Side-chain replacements in a nanobody against a Lachnospiraceae HTH protein

Target, an HTH crp-type domain-containing protein from Lachnospiraceae (possibly a single domain): MIEEKELDLFLTDNYKVLSLMNKPCYLVGGTYTSITQKEIADALGFNIMKANSIIKRLIEMGYVHAIEKHRGRYIVTEKAKAIIEKIER

Starting nanobody: QVQLVESGGGLVQAGGSLRLSCAASGFTVSNNGLAWYRQAPGKEREWVAAIQSIGDIIKYADSVKGRFTISRDNAKNTVYLQMNSLKPEDTAVYYCYVNIGSPYWGQGTQVTVSA

Here is the predicted structure of the unmutated complex.
């Protein structure tokens, strides 16, 4: 059963970025996601400022952590993975 | 400017079918998540079906699973809701919805299912 806030996430560009960042092809060693903001922008047809804004919002919401001093390295949180699994099951 | 225009509503007997269309302009349906909502008289608006551009992901409310099908035609920039096995409780105004920085709603199309 999808809750209203999960549906709101699902329907926006925030979900596109989050789902992309969670794809196994970007996972390195089972520990972090390797994808740059430019790669996200190019893959989704966004400009770089939009991709940056969405990533900041995903971090604020607790769905993504940036790895300090390592550009393009992120952790998709267990909170986010649970939501993605529930939506994409 | 972003616009959503629903069509295809009408009066139909229980057990019948209708196909709703949501013609989009000002953005592309291929790049965005879209949903159908409905609102029956005296009730709150409720989510019915949703489709997201990434991953070919489709979700339905439990009350319509197996009876309704959401789809899109990227060439026509249009999203559809095929409604089969209609019941009187499906009677509502059906709205198309997108959120692309801001929420946008269509004007709605009335579906009335008679017993």
């Amino acid at each position: 059963m999808i809750e209203e806030k999960e549906l709101d996430l699902f329907l926006t560009d925030n979900y596109k970025v989050l789902s992309l960042m969670n794809k196994p092809c970007y996972l390195v060693g089972g520990t972090y996601t390797s994808i740059t903001q430019k790669e996200i922008a190019d893959a989704l047809g966004f400009n770089i400022m939009k991709a940056n804004s969405i990533i900041k919002r995903l971090i604020e919401m607790g769905y993504v952590h940036a790895i300090e001093k390592h550009r393009g390295r992120y952790i998709v949180t267990e909170k986010a993975k649970a939501i993605i699994e529930k939506i994409e099951r | 400017q972003v616009q959503l225009v629903e069509s295809g509503g009408g009066l139909v007997q229980a057990g019948g079918s209708l196909r709703l269309s949501c013609a989009a302009s000002g953005f592309t349906v291929s790049n965005n998540g879209l949903a159908w909502y409905r609102q029956a008289p005296g009730k709150e608006r409720e989510w019915v079906a949703a489709i997201q551009s990434i991953g070919d992901i489709i979700k339905y409310a439990d009350s319509v699973k197996g009876r309704f099908t959401i789809s899109r035609d990227n060439a026509k920039n249009t999203v559809y809701l095929q409604m089969n096995s209609l019941k009187p409780e499906d009677t509502a105004v059906y709205y198309c919805y997108v959120n692309i920085g801001s929420p946008y709603w269509g004007q709605g199309t009335q579906v009335t299912v008679s017993a």

The site was a largely helical patch around target Leu7, Phe10 and Leu11, with polar Thr12, Lys16 and Glu88 nearby. Residues are numbered sequentially along each chain, not by an antibody scheme. Every effect below rests on a model's assessment of a predicted interface, so structures and outcomes were computed, not measured. All replacements were in the nanobody, and each mutant was made from and compared with the template, the best design up to that point.

Together, p.Ala50His and p.Ile57Val in CDR2 made predicted affinity fall sharply. Both original residues had rested against target Phe10, and Ile57 also met target Glu88. Histidine may have crowded the ring, or valine fallen short of it, but the mutant had no reliable pose to check.

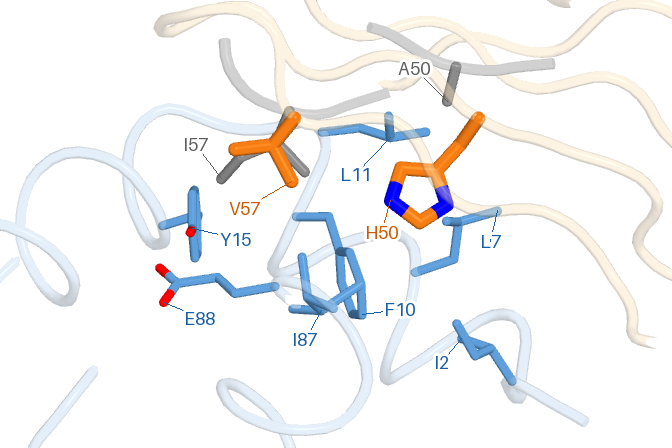
p.Ala50His and p.Ile57Val near target Phe10, Leu11 and Glu88, with old side chains gray, new ones orange and target residues blue. In every panel, a dashed line is a polar contact in that particular model; the description keeps to bonds found in a majority of the models.

The pair p.Asn31Pro (CDR1) and p.Ser53Thr (CDR2) was expected to reduce affinity. The backbone of Asn31 had hydrogen-bonded to target Lys16, which Ser53 only grazed. Proline restricts a backbone and could have disturbed that bond, although the mutant's placement was uncertain.

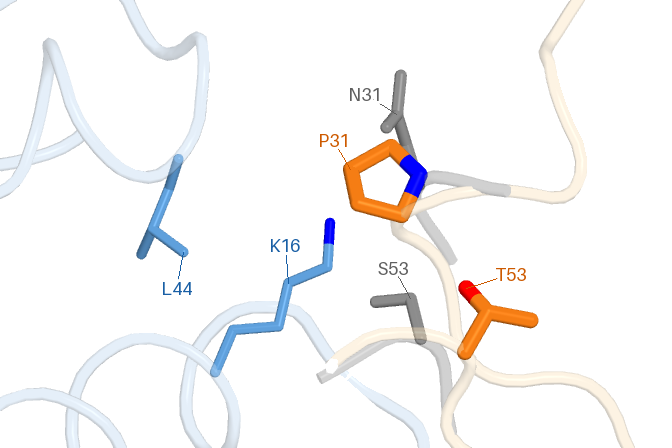
p.Asn31Pro and p.Ser53Thr laid onto the template's pose, with target Lys16 and Leu44.

With p.Ile54Phe in CDR2, predicted affinity rose. Isoleucine had lain against target Lys16, whereas phenylalanine also reached target Tyr15 and Leu44, suggesting that the broader ring covered more nonpolar surface. Nearby, the nanobody's Gln52 and Ile57 gained contact with Tyr15. This mutant became the template.

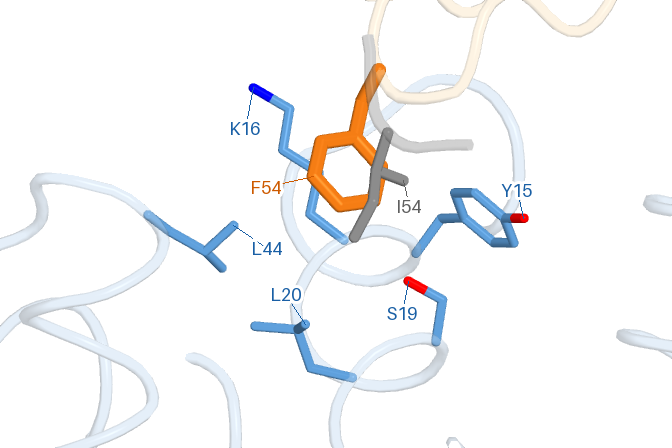
p.Ile54Phe among target Tyr15, Lys16, Ser19, Leu20 and Leu44.

Combining p.Asn31Asp with p.Ile57Leu was predicted to be very damaging. Asp31 kept the backbone bond to target Lys16, and Leu57 stayed on target Phe10 and Tyr15 but left Ile87. The nanobody's Lys59 also lost a bond to the backbone of target Lys86. These modest shifts did not clearly explain so large a drop.

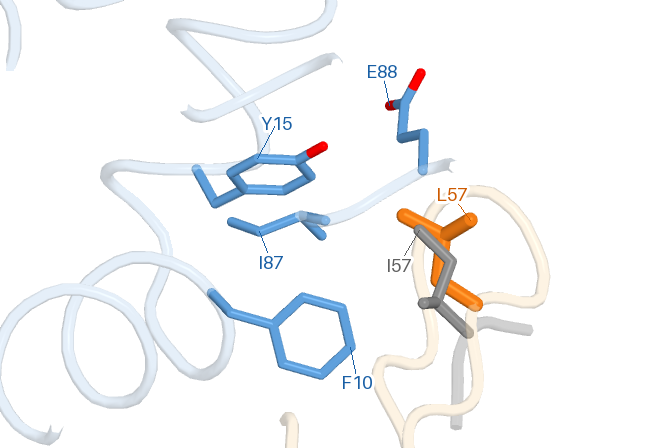
p.Ile57Leu beside target Phe10, Tyr15, Ile87 and Glu88.

A mutant carrying p.Asn31Phe and p.Phe54Leu was expected to reduce affinity greatly. It put a bulky ring beside the backbone bond to target Lys16 and removed the ring spanning target Tyr15, Lys16 and Leu44. Either could have mattered, and no dependable pose emerged.

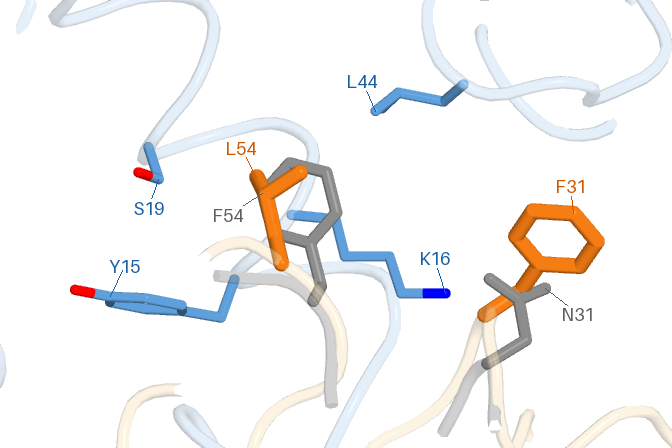
p.Phe54Leu and p.Asn31Phe near target Tyr15, Lys16 and Leu44.

The CDR2 pair p.Ile51Leu and p.Ile57Leu was predicted to boost binding. Position 51 still only brushed target Phe10 and Leu11. Leu57 kept target Phe10 and Tyr15 and traded Ile87 for Glu88, while framework Trp47 gained target Ile2. Leucine could evidently fit at 57, casting suspicion on Asp31 in the earlier pairing. Both leucines entered the template.

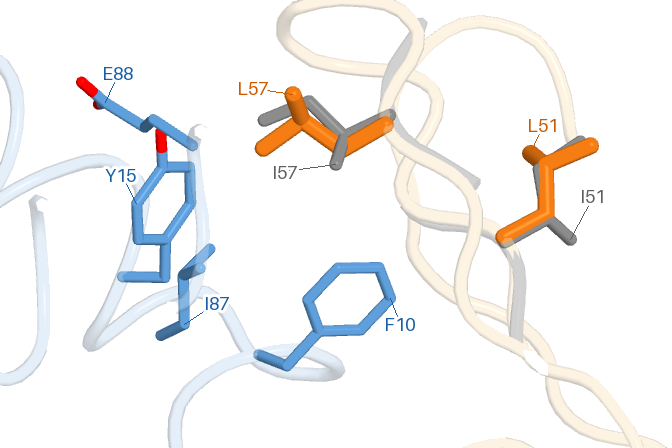
p.Ile57Leu and p.Ile51Leu with target Phe10, Tyr15, Ile87 and Glu88.

Predicted affinity fell steeply with p.Asn31Tyr and p.Leu57Val, and the complex could not be modelled with confidence. Valine may have been too short to cover target Phe10, Tyr15 and Glu88 as leucine had, but the new ring near target Lys16 was an equally plausible cause.

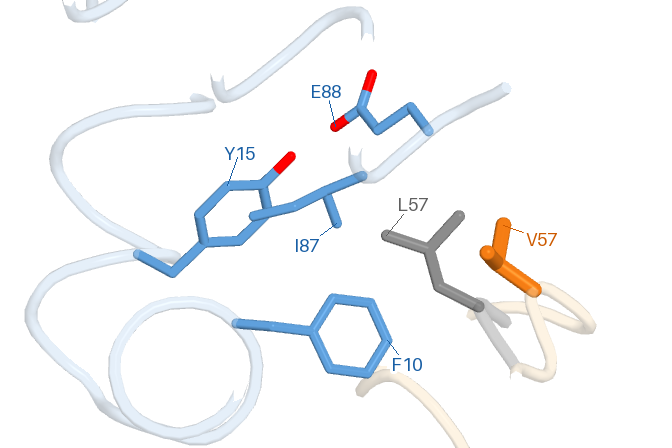
p.Leu57Val beside target Phe10, Tyr15, Ile87 and Glu88.

Introducing p.Gly33Pro (CDR1) and p.Ala50Val was predicted to diminish binding severely. Gly33 had skimmed target Leu11, and Ala50 had sat against target Phe10. With no trustworthy pose, a stiffened loop and crowding by branched valine remained only possibilities.

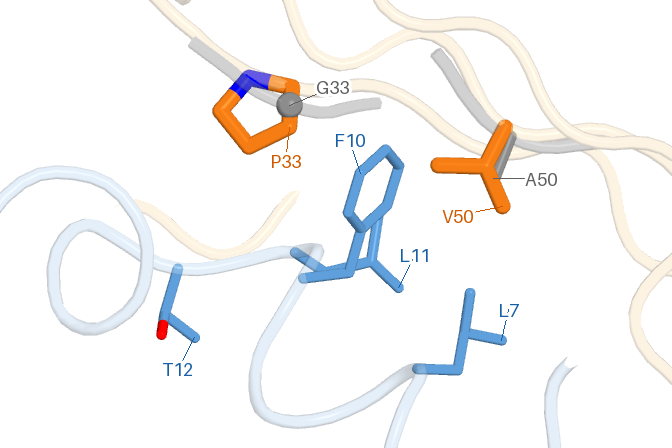
p.Ala50Val and p.Gly33Pro near target Leu7, Phe10, Leu11 and Thr12.

For p.Asn31Leu with p.Ala50Ser, the prediction was a large loss of affinity, again without a settled pose. Serine is nearly alanine's size, but its hydroxyl may have suited the nonpolar target Phe10 poorly. Leucine, meanwhile, removed the polar side chain from the residue bonded to target Lys16.

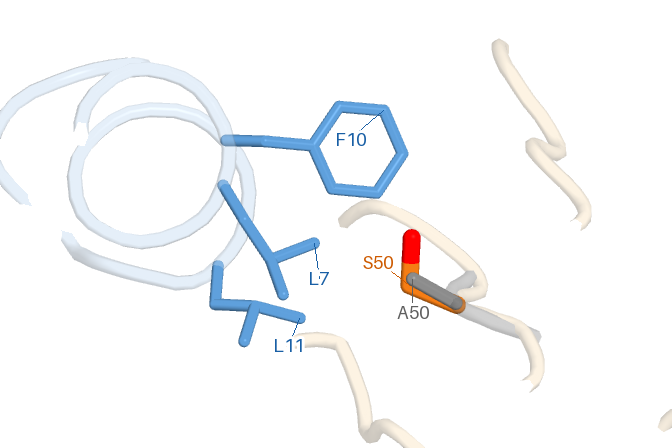
p.Ala50Ser laid onto the template's pose, with target Leu7, Phe10 and Leu11.

The replacements p.Leu34Pro (CDR1) and p.Asn99His (CDR3) were predicted to be highly damaging. Histidine met target Thr12 as asparagine had, while position 34 lost its faint touch on target Leu11 and the nanobody's Lys59 left target Ile2. Residue 34 typically points into a nanobody's core, so proline may have strained the fold.

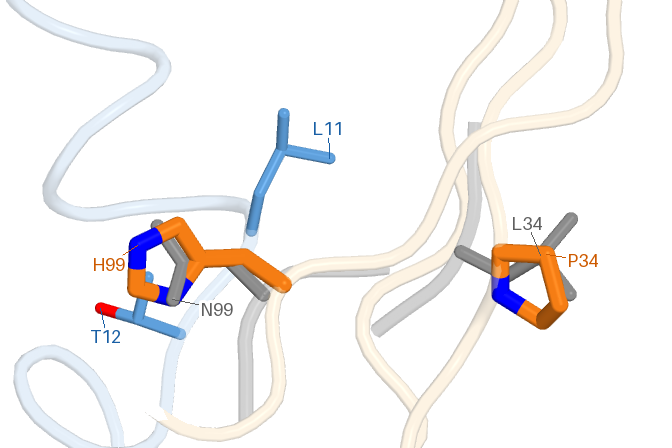
p.Asn99His and p.Leu34Pro near target Leu11 and Thr12.

Together, p.Gly33Ala and p.Leu51Ile were predicted to be tolerated, with affinity about unchanged. The added methyl settled against target Leu11, and Ile51 remained marginal to the interface. The nanobody's Phe54 gained target Ser19 while its Lys59 lost target Ile2, so small changes perhaps cancelled. The template was kept.

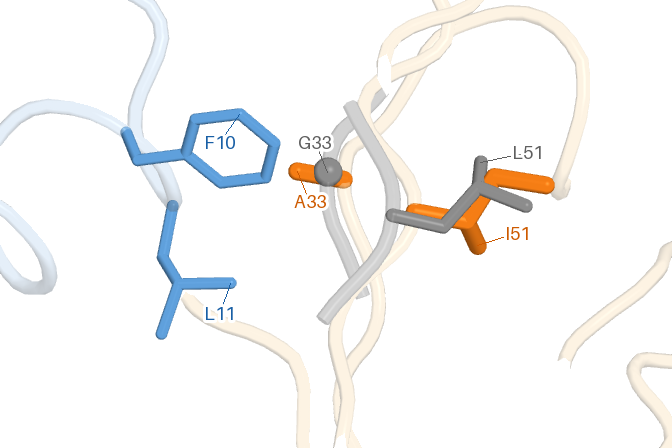
p.Gly33Ala and p.Leu51Ile beside target Phe10 and Leu11.

Pairing p.Asn31Asp with p.Gln52Asn (CDR2) sent predicted affinity far down. Gln52 had hydrogen-bonded to the backbone of target Phe10 and lain against Phe10 and Tyr15. Asparagine, one methylene shorter, kept only the packing on Phe10, probably for lack of reach. Asp31 also lost hold of target Lys16, so the cost could not be apportioned.

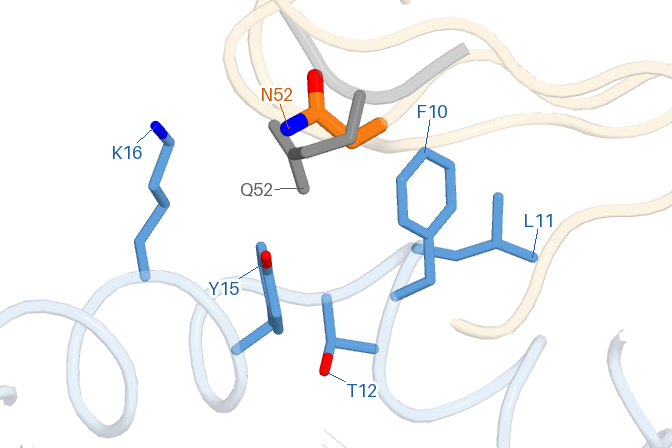
p.Gln52Asn near target Phe10, Thr12, Tyr15 and Lys16.

The combination of p.Leu51Asn and p.Tyr97Met (CDR3) was expected to reduce affinity substantially. Tyrosine's ring had covered target Leu11, which the slimmer methionine scarcely reached. Asn51 kept the same slight contacts as leucine, though a polar group at this usually inward-facing position may have unsettled CDR2.

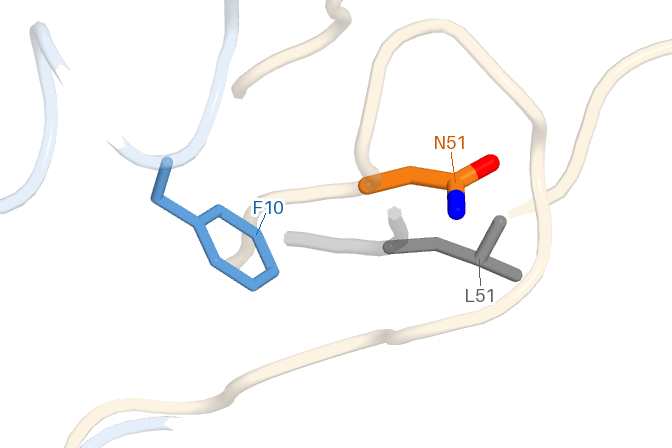
p.Leu51Asn beside target Phe10.

On its own, p.Gln52Arg was predicted to diminish binding drastically. Arginine still lay against target Phe10 and Tyr15 and formed a salt bridge with target Glu88, but the bond to the Phe10 backbone vanished. The nanobody's Phe54 and Leu57 also lost target Leu44 and Tyr15, respectively. The charge pair apparently could not make up for glutamine's fit.

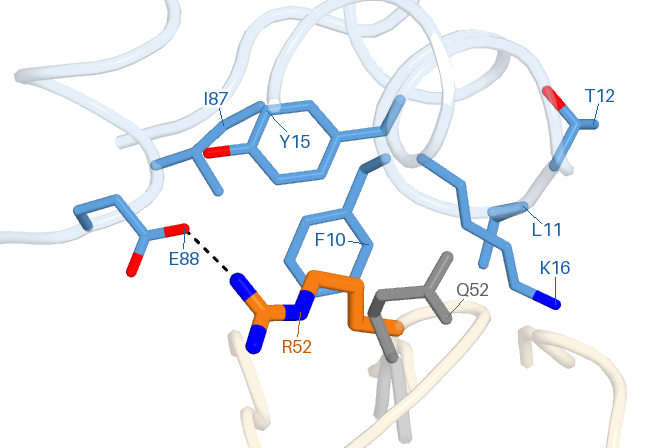
p.Gln52Arg among target Phe10, Tyr15, Ile87 and Glu88.

Two CDR2 replacements, p.Gly55Arg and p.Lys59Leu, were expected to enhance affinity. Where glycine had made no lasting contact, arginine hydrogen-bonded to target Ser19 and formed a salt bridge with target Glu88. Leu59 gave up lysine's bonds to the backbone of target Lys86, Ile87 and Arg89 but stayed against target Ile2, Phe10 and Ile87, a nonpolar cluster that plausibly suited it. The nanobody's Gln52 and Phe54 left target Tyr15, yet Gln52 kept its hydrogen bond. Both replacements were carried forward, their separate contributions unknown.

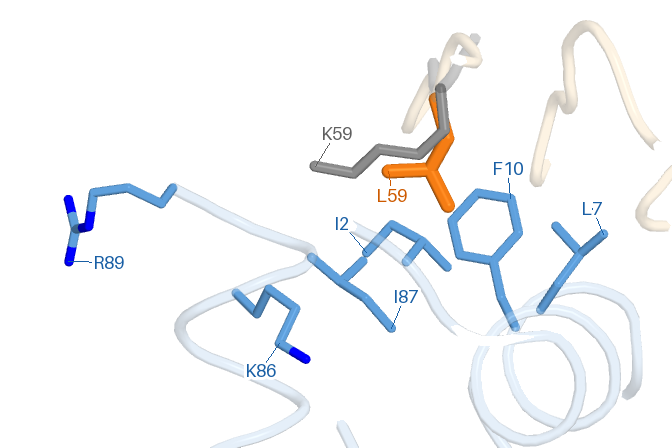
p.Lys59Leu among target Ile2, Phe10, Lys86, Ile87 and Arg89.

Predicted affinity dropped heavily with p.Asn32Tyr (CDR1) and p.Gln52Leu. Position 32 stayed peripheral, near target Asp13. Leu52 lay on target Phe10 and Tyr15 but had no amide for the backbone bond, and the nanobody's Ala50 and Leu57 both came off Phe10. This again suggested that glutamine helped position CDR2.

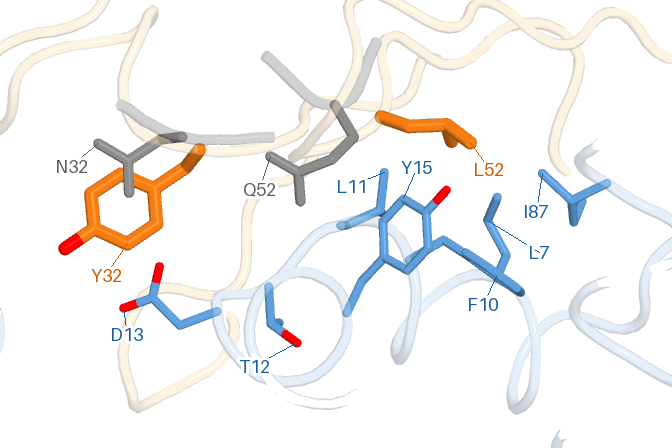
p.Gln52Leu and p.Asn32Tyr near target Phe10, Leu11, Asp13 and Tyr15.

The mutant with p.Gly33Gln and p.Ser102Arg (CDR3) was predicted to be advantageous. Glycine had only skimmed target Leu11, whereas glutamine lay along target Leu11 and Thr12 and hydrogen-bonded to Asp13. The nanobody's Ser53 also gained a bond to target Lys16. Position 102 made no stable contact before or after, so Gln33 was the likelier contributor, though it was never tried alone. Both replacements were kept.

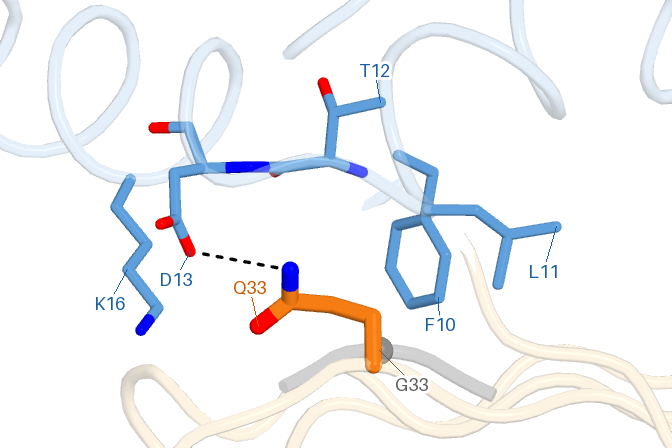
p.Gly33Gln beside target Leu11, Thr12, Asp13 and Lys16.

That mutant was the best overall, with a confidently modelled interface and predicted affinity far above the start. It carried p.Gly33Gln, p.Ile51Leu, p.Ile54Phe, p.Gly55Arg, p.Ile57Leu, p.Lys59Leu and p.Ser102Arg.

Final nanobody: QVQLVESGGGLVQAGGSLRLSCAASGFTVSNNQLAWYRQAPGKEREWVAALQSFRDLILYADSVKGRFTISRDNAKNTVYLQMNSLKPEDTAVYYCYVNIGRPYWGQGTQVTVSA

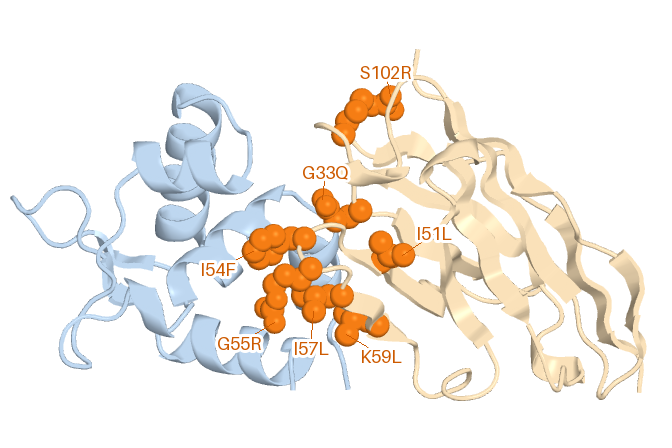
The whole final complex, with the target pale blue, the nanobody pale orange and side chains that differ from the start as orange spheres.

For this target, the predictions favored nonpolar cover over its Ile2, Leu7, Phe10, Leu11 and Ile87, supplied by the nanobody's small Ala35 and Ala50, aromatic Trp47 and Tyr97, and Leu57 and Leu59. They favored a phenylalanine at 54 to span target Lys16 and Leu44, and glutamine at 52, whose length and amide reached the target backbone. Around the rim, the best design offered polar partners: Gln33 for target Asp13, Arg55 for target Glu88, and Ser53 and the Asn31 backbone for target Lys16.

The predictions argued most directly against arginine at 52, even with its salt bridge. Evidence from paired replacements also discouraged other changes at 52, any change to Asn31 or Ala50, valine at 57, proline in CDR1, a polar residue at 51 and loss of the ring at 54 or 97, although none of these was tested in isolation.